Minibinder notebook: UPF0102 protein COT17_04970

The target was UPF0102 protein COT17_04970, from an unclassified member of the Elusimicrobiota.

Target sequence: MRSIGGEYEEKASKYLEGLGYGIVERNFTIRGGEVDIVAREGGDTVFIEVKARRNASFGGPFEAVTPAKRRRIVKTALFYLKKNGIKIENIRFDVLGITEAGGKTEFELIKDAFYAEGYYV

Starting binder, the first incumbent: EPTLAEVSARRAQRFLEAFEENVAARGASPGSPGFEKLRRFYTEQALAHAEHILEDGRRHPERLSPEERVEVRRQAEEVVEKLAAR

In silico complex, binder last:
Amino acid sequence: MRSIGGEYEEKASKYLEGLGYGIVERNFTIRGGEVDIVAREGGDTVFIEVKARRNASFGGPFEAVTPAKRRRIVKTALFYLKKNGIKIENIRFDVLGITEAGGKTEFELIKDAFYAEGYYV
Amino acid sequence: EPTLAEVSARRAQRFLEAFEENVAARGASPGSPGFEKLRRFYTEQALAHAEHILEDGRRHPERLSPEERVEVRRQAEEVVEKLAAR
């Protein structure tokens, strides 16, 4: 059975591509962390967290990604940078909110939603 | 490798750019709830980012001179002023 996350990540990918993002990888996972989508946009490698709900409204991407979740995403991103020879100053973290209610899908993207605290990038 | 002051300057510019890009993507009008949420969000991010750099500079004074601390504060204030004027 396909997870609900996989369905939303497909919708997120199509939405982001429509905004000019080049999707590089989905569900990049290491021990201790994961990133939902890795993409290219504006000269940056972008790590996107997808926050999704099927029904009732949620707080959208302004709802904080917990400190623990941010640390796991940053850890995963740093591993990705090392694996692919990407400079830390060329990365960005975005949050994409998806709400599905009444057969309608709404997207809310925040670019540069948080940064790698120990690196201030 | 960039200095803390250089990272601060680059990030300050990126907060302003991100605000404008997010406003444009949503078609958010000044005064609308969505526009005001974005203004508040990036204002808070700019202030928090500057404070994190300043705290790191207190722990590692060799990485951030007194003159650079003043500049980091000025950069954050400029972002706040520019966002407020939007």

The structures and the changes in binding given here were all computed; none was measured.

1. Candidate p.Arg14Met + p.Phe41Pro. In this variant, the bond with the target was predicted to be much weaker than in the incumbent. Arg14, on helix 1, had formed a salt bridge with the target's Asp112, though close to the like-charged Arg92. Phe41, on helix 2, had packed against the target's Phe62, Ile110 and Ala113. The variant could not be placed with confidence, so its new contacts were unknown. Proline probably disturbed helix 2, which leaves methionine's share unclear. The incumbent stayed.

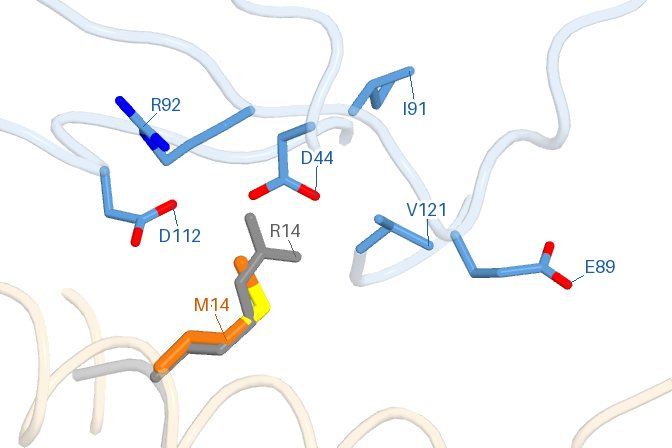
Close-up of p.Arg14Met laid onto the earlier design's pose, with the old side chain gray, the new one orange and the target's residues, including Arg92 and Asp112, blue. The close-ups each come from a single predicted structure, whose polar contacts are dashed; the discussion ignores those that don't recur across predictions.

2. Candidate p.Asn22Arg + p.Tyr42Ala | predicted target affinity versus the incumbent | much lower. On helix 1, Asn22 had packed on the target's Ile110 and Lys111, and its side chain had hydrogen-bonded to the backbone of Lys111. Tyr42, on helix 2, had bonded to that same backbone. No reliable placement emerged for the variant. Asparagine is compact and neutral, and a long, charged arginine may not have suited its place. The incumbent stayed.

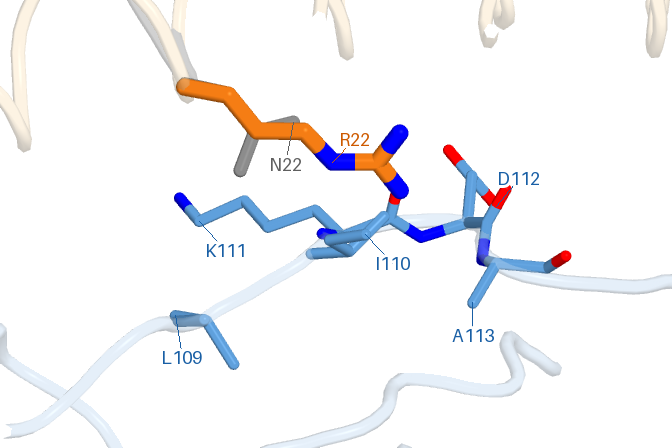
Close-up of p.Asn22Arg laid onto the earlier design's pose, with the target's Ile110 and Lys111.

3. Candidate p.His52Trp + p.Asp56Thr was annotated as strongly affinity-lowering, by prediction. Both positions lie on helix 2. His52 had hydrogen-bonded to the target's Tyr115, packed on Glu117 and Tyr120, and made a bond to Tyr120 through its own backbone. Asp56 had hydrogen-bonded to Tyr120 and packed on it. The model gave no trustworthy position for the new side chains. Tryptophan's extra bulk may have been hard to fit, but the pair was not tested apart. The incumbent stayed.

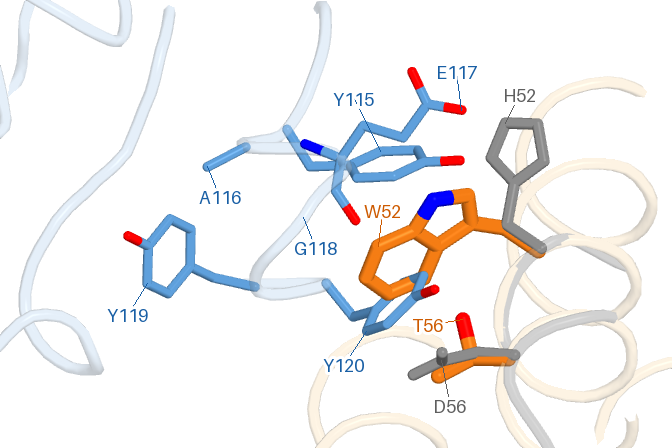
Close-up of p.His52Trp and p.Asp56Thr laid onto the earlier design's pose, with the target's Tyr115, Glu117 and Tyr120.

4. Candidate p.Glu21Lys + p.Asn22Asp. The way I saw it, this was a heavy predicted loss for binding. On helix 1, Glu21 had packed on the target's Lys111 and formed a salt bridge with it, while Asn22 had packed on Ile110 and Lys111 and bonded to the backbone of Lys111. Where the new side chains would sit remained uncertain. Lysine at 21 probably turned an attraction to Lys111 into a repulsion. The incumbent stayed.

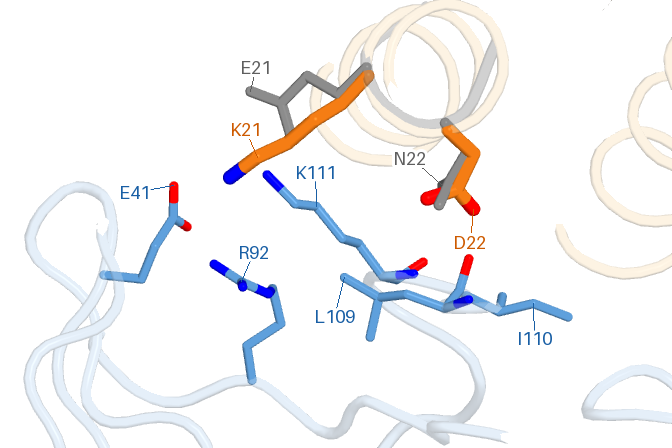
Close-up of p.Glu21Lys and p.Asn22Asp laid onto the earlier design's pose, with the target's Ile110 and Lys111.

5. Candidate p.Arg10Leu + p.Arg26Trp. On this prediction, the two swaps would make binding about the same. Both sit on helix 1. Arg10 had only grazed the target's Glu89, and Leu10 made no lasting contact. Arg26 had packed on and salt-bridged Glu108, with a side-chain bond to the backbone of Leu109. Trp26 kept that bond, gave up Glu108, and packed on the target's Phe62 and Ile110. The binder's Val7 and Arg11 also gained packing on Val121. The new aromatic packing may have offset the lost charge pair. Neither swap was carried forward.

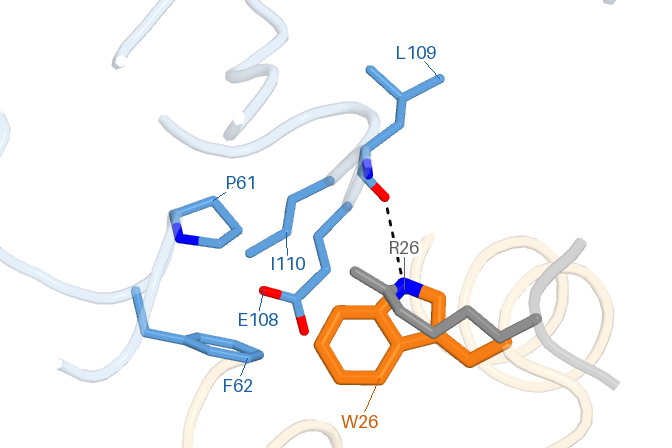
Close-up of p.Arg26Trp, with the target's Phe62, Glu108, Leu109 and Ile110.

6. Candidate p.Leu4Ile + p.Tyr42Glu. In this variant, the bond with the target was predicted to be stronger than in the incumbent. On helix 1, Leu4 had packed on the target's Tyr120; Ile4 held no steady contact. On helix 2, Tyr42 had hydrogen-bonded to the backbone of Lys111; Glu42 did not replace that bond. The binder's Arg26 also stopped packing on Glu108. These contacts only show losses, so they do not explain the gain. Both swaps were carried forward in the new incumbent.

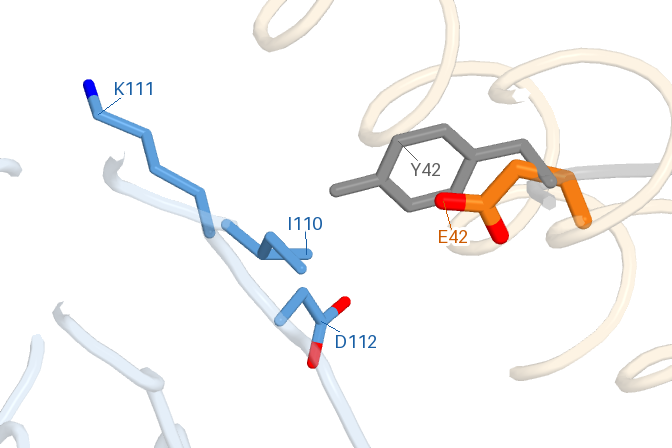
Close-up of p.Tyr42Glu, with the target's Ile110, Lys111 and Asp112.

7. Candidate p.Arg11His + p.His52Phe | predicted target affinity versus the incumbent | much lower. On helix 1, Arg11 had salt-bridged the target's Asp112 and packed on Tyr115 and Val121; His11 kept only the Tyr115 packing. On helix 2, His52 had hydrogen-bonded to Tyr115 and packed on Tyr115 and Glu117; Phe52 packed on Arg71 and Glu117. The binder shifted, and its Arg14 and His49 lost their bonds to the backbones of Ile91 and Tyr120. Phenylalanine's side chain cannot hydrogen-bond, which may have contributed. The incumbent stayed.

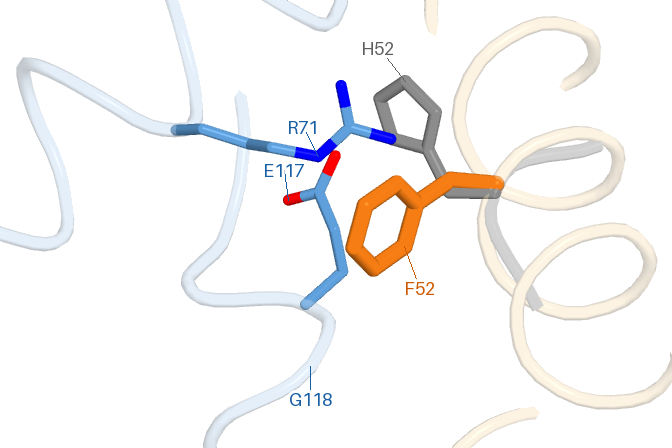
Close-up of p.His52Phe, with the old binder laid onto the new pose and the target's Arg71 and Glu117 drawn.

8. Candidate p.Gln45Leu + p.Asp56Glu was annotated as affinity-lowering, by prediction. Both are on helix 2. Gln45 had hydrogen-bonded to the backbone of the target's Ala113; Leu45 packed on Phe114 and Tyr115 instead. Asp56 had hydrogen-bonded to Tyr120, which Glu56 scarcely reached. The binder's His49 lost its packing on Tyr120 and its bond to that residue's backbone. The new greasy contact apparently did not repay the lost polar ones. The incumbent stayed.

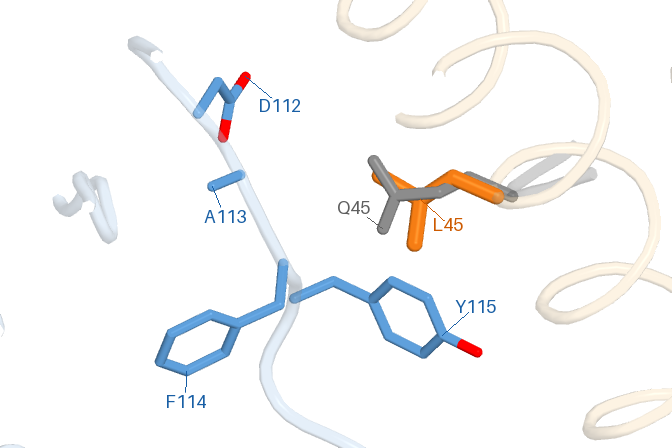
Close-up of p.Gln45Leu, with the target's Ala113, Phe114 and Tyr115.

9. Candidate p.Ala18Leu + p.Arg26His. The way I saw it, this was a large predicted loss for binding. On helix 1, Ala18 had lightly touched the target's Lys111 and Asp112. Arg26 had packed on Phe62, salt-bridged Glu108 and bonded to the backbone of Leu109. The model did not settle on a dependable arrangement. Leucine is bulkier than alanine and may have crowded this close spot, though histidine's share is unknown. The incumbent stayed.

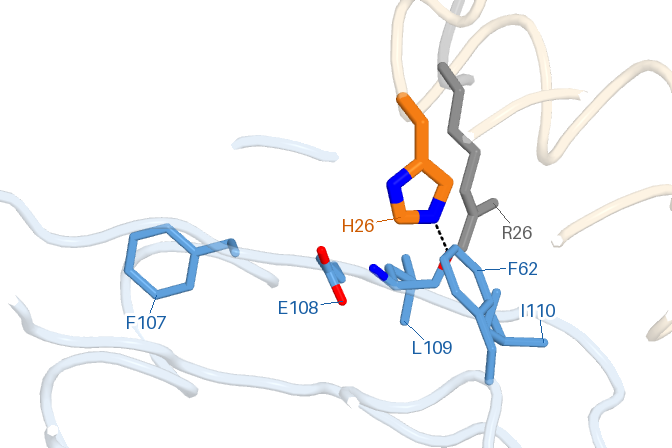
Close-up of p.Arg26His, with the target's Phe62, Glu108 and Leu109.

10. Candidate p.Asn22Trp + p.Asp56Val. On this prediction, the two swaps would make binding much weaker. Asn22, on helix 1, had packed on the target's Ile110 and Lys111 and bonded to the backbone of Lys111. Asp56, on helix 2, had hydrogen-bonded to Tyr120. The variant's contacts could not be read with any confidence. Valine cannot make a side-chain hydrogen bond to Tyr120, which may be part of the cost. The incumbent stayed.

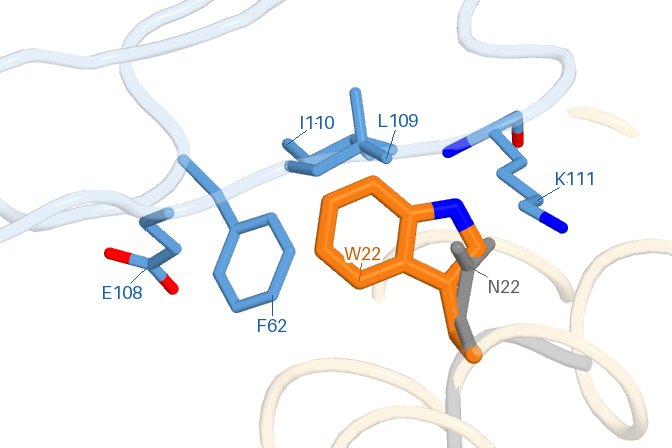
Close-up of p.Asn22Trp laid onto the earlier design's pose, with the target's Ile110 and Lys111.

11. Candidate p.Lys37Arg + p.Ala48Pro. In this variant, the bond with the target was predicted to be much weaker than in the incumbent. Both are on helix 2. Lys37 had packed on the target's Phe62; Arg37 only brushed Gly59 and Phe62. Position 48 touched Tyr115 lightly before and after, and the binder's Arg26 gained packing on Glu108. Such small changes hardly explain so large a drop; proline straining the helix is a likelier cause. The incumbent stayed.

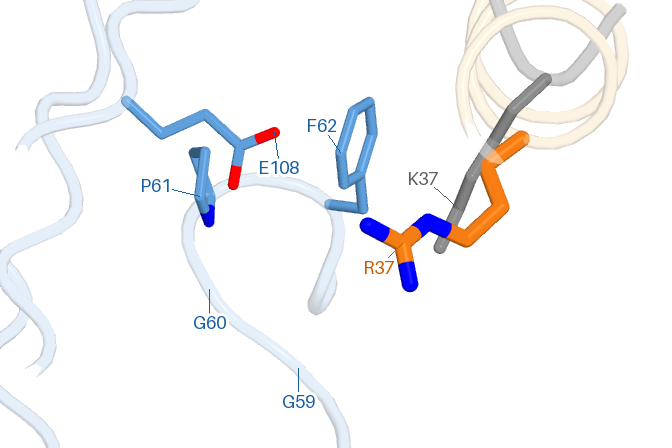
Close-up of p.Lys37Arg, with the target's Gly59 and Phe62.

12. Candidate p.Phe41Leu + p.His49Gln | predicted target affinity versus the incumbent | much lower. On helix 2, Phe41 had packed on the target's Ala113. His49 had packed on Tyr115 and Tyr120 and hydrogen-bonded to the backbone of Tyr120. No firm placement was obtained for the replacements. Both swaps removed an aromatic ring, which may have weakened the packing. The incumbent stayed.

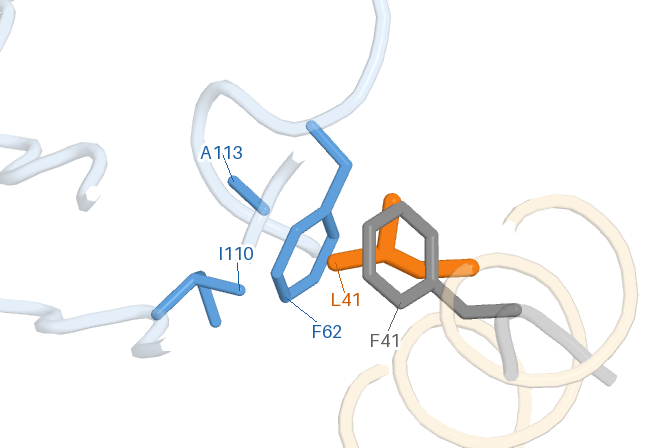
Close-up of p.Phe41Leu, with the target's Phe62, Ile110 and Ala113.

13. Candidate p.Arg14Leu + p.Leu38Tyr was annotated as strongly affinity-lowering, by prediction. Arg14, on helix 1, had salt-bridged the target's Asp112 and bonded to the backbone of Ile91. Leu38, on helix 2, had packed on Phe62. The variant's position at the interface was left unresolved. Leucine has no charge to offer Asp112, a plausible part of the loss. The incumbent stayed.

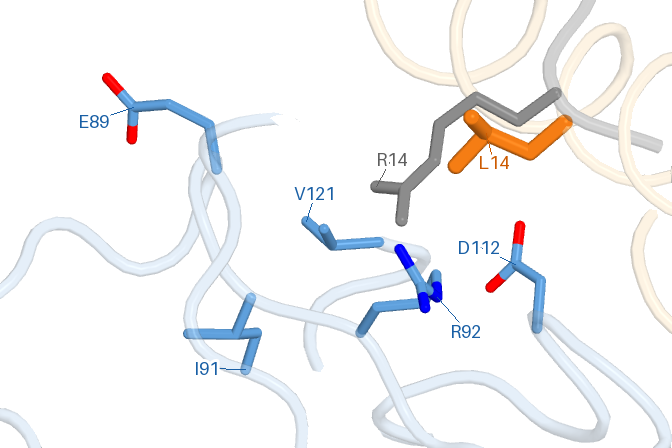
Close-up of p.Arg14Leu laid onto the earlier design's pose, with the target's Ile91 and Asp112.

14. Candidate p.Arg14Ile + p.Arg26Pro. The way I saw it, this was another heavy predicted loss for binding. On helix 1, Arg14 had held the target's Asp112 and the backbone of Ile91, while Arg26 had packed on Phe62, salt-bridged Glu108 and bonded to the backbone of Leu109. What replaced these contacts could not be determined. Proline probably disturbed helix 1, so this says little about isoleucine alone. The incumbent stayed.

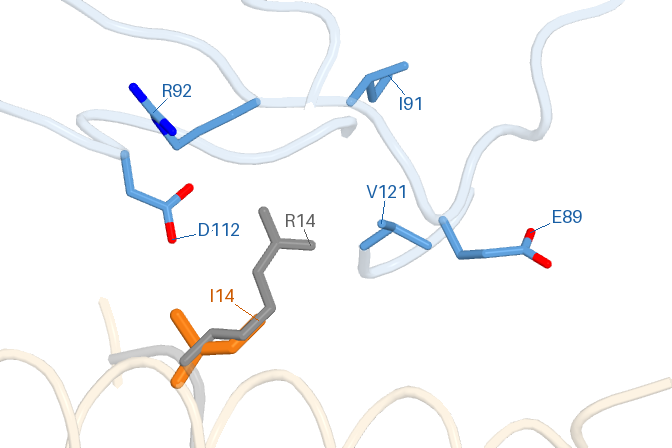
Close-up of p.Arg14Ile laid onto the earlier design's pose, with the target's Ile91 and Asp112.

15. Candidate p.Phe15Leu + p.Leu38His. On this prediction, the two swaps would make binding much weaker. On helix 1, Phe15 had packed on the target's Tyr115; Leu15 merely grazed Lys111. On helix 2, Leu38 had packed on Phe62; His38 kept that and added packing and a hydrogen bond to Glu108. The binder shifted, however, and Arg14 and Asn22 lost their bonds to the backbones of Ile91 and Lys111. Leucine has no ring to set against Tyr115, which may have mattered. The incumbent stayed.

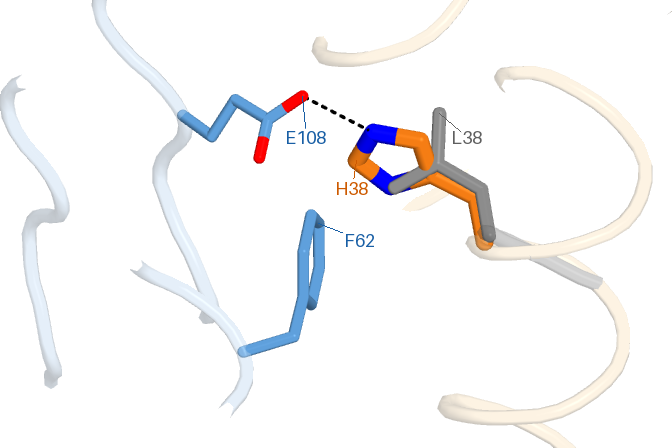
Close-up of p.Leu38His, with the old binder laid onto the new pose and the target's Phe62 and Glu108 drawn.

16. Candidate p.Pro2Arg + p.Ala25Ile. In this variant, the bond with the target was predicted to be stronger than in the incumbent. Position 2, in the loop before helix 1, had no steady target contact before or after. On helix 1, Ala25 had none either, but Ile25 packed on the target's Lys111. The larger side chain probably covered the hydrocarbon part of that lysine, though arginine's share was not isolated. Both swaps were carried forward in the new incumbent.

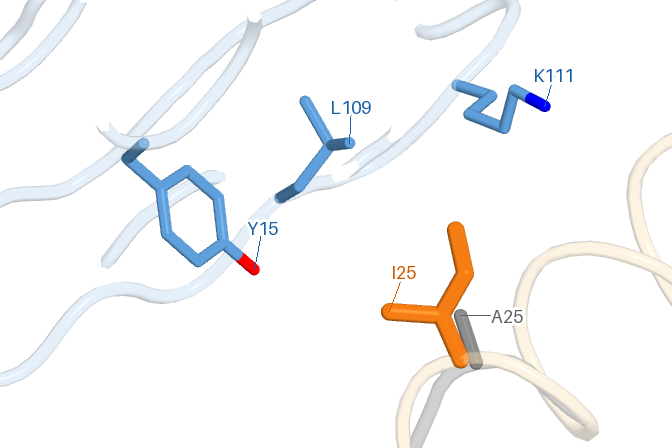
Close-up of p.Ala25Ile, with the target's Tyr15, Leu109 and Lys111.

17. Candidate p.Arg14Glu + p.Asn22Asp | predicted target affinity versus the incumbent | much lower. On helix 1, Arg14 had salt-bridged the target's Asp112 and bonded to the backbone of Ile91. Asn22 had packed on Ile110 and Lys111 and bonded to the backbone of Lys111. The variant had no dependable pose. Glutamate would probably repel Asp112 where arginine had attracted it. The incumbent stayed.

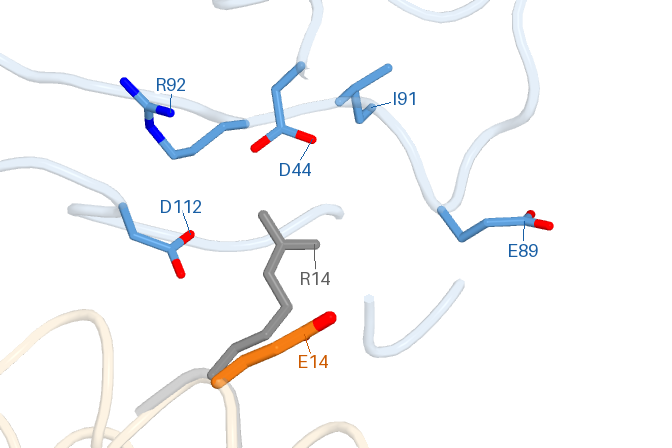
Close-up of p.Arg14Glu laid onto the earlier design's pose, with the target's Ile91 and Asp112.

The final incumbent carried p.Pro2Arg + p.Leu4Ile + p.Ala25Ile + p.Tyr42Glu, and was predicted to bind far more strongly than the starting design.

Final binder: ERTIAEVSARRAQRFLEAFEENVAIRGASPGSPGFEKLRRFETEQALAHAEHILEDGRRHPERLSPEERVEVRRQAEEVVEKLAAR

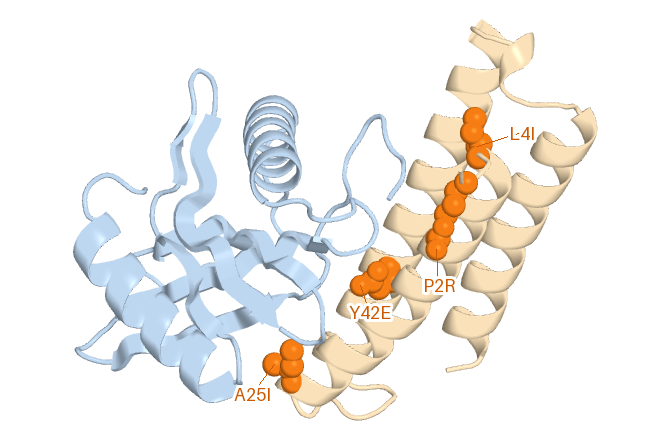
The whole final complex, with the target pale blue, the binder pale orange and the side chains that differ from the start shown as orange spheres.

What this target wants from a binder, as far as the predictions favor anything, is two helices that combine charge, compact polar groups and aromatic packing. On helix 1, they favored arginine at 14, facing the target's Asp112 and the backbone of Ile91: methionine, leucine, isoleucine and glutamate all came with large losses, though always beside a second swap. They likewise favored asparagine at 22, by Lys111, over arginine, aspartate or tryptophan. Arg11, Phe15 and Glu21 also looked worth keeping, on thinner evidence. Position 26 was more forgiving, since tryptophan came with no clear change. Isoleucine at 25 came with a gain.

On helix 2, the predictions favored an aromatic ring at 41 and histidine at 49 and 52, near the target's Tyr115 and Tyr120. Aspartate at 56 did better than threonine, valine or the longer glutamate, and Gln45 better than leucine. Leu38 against Phe62 was best left alone. Position 42 did not need its tyrosine: glutamate there came with a gain, even with a bond lost.

The things to avoid were proline within either helix, negative charge facing Asp112, positive charge facing Lys111, and bulk where a small side chain already fits. Because the swaps came in pairs, each of these lessons remains a lead to test singly.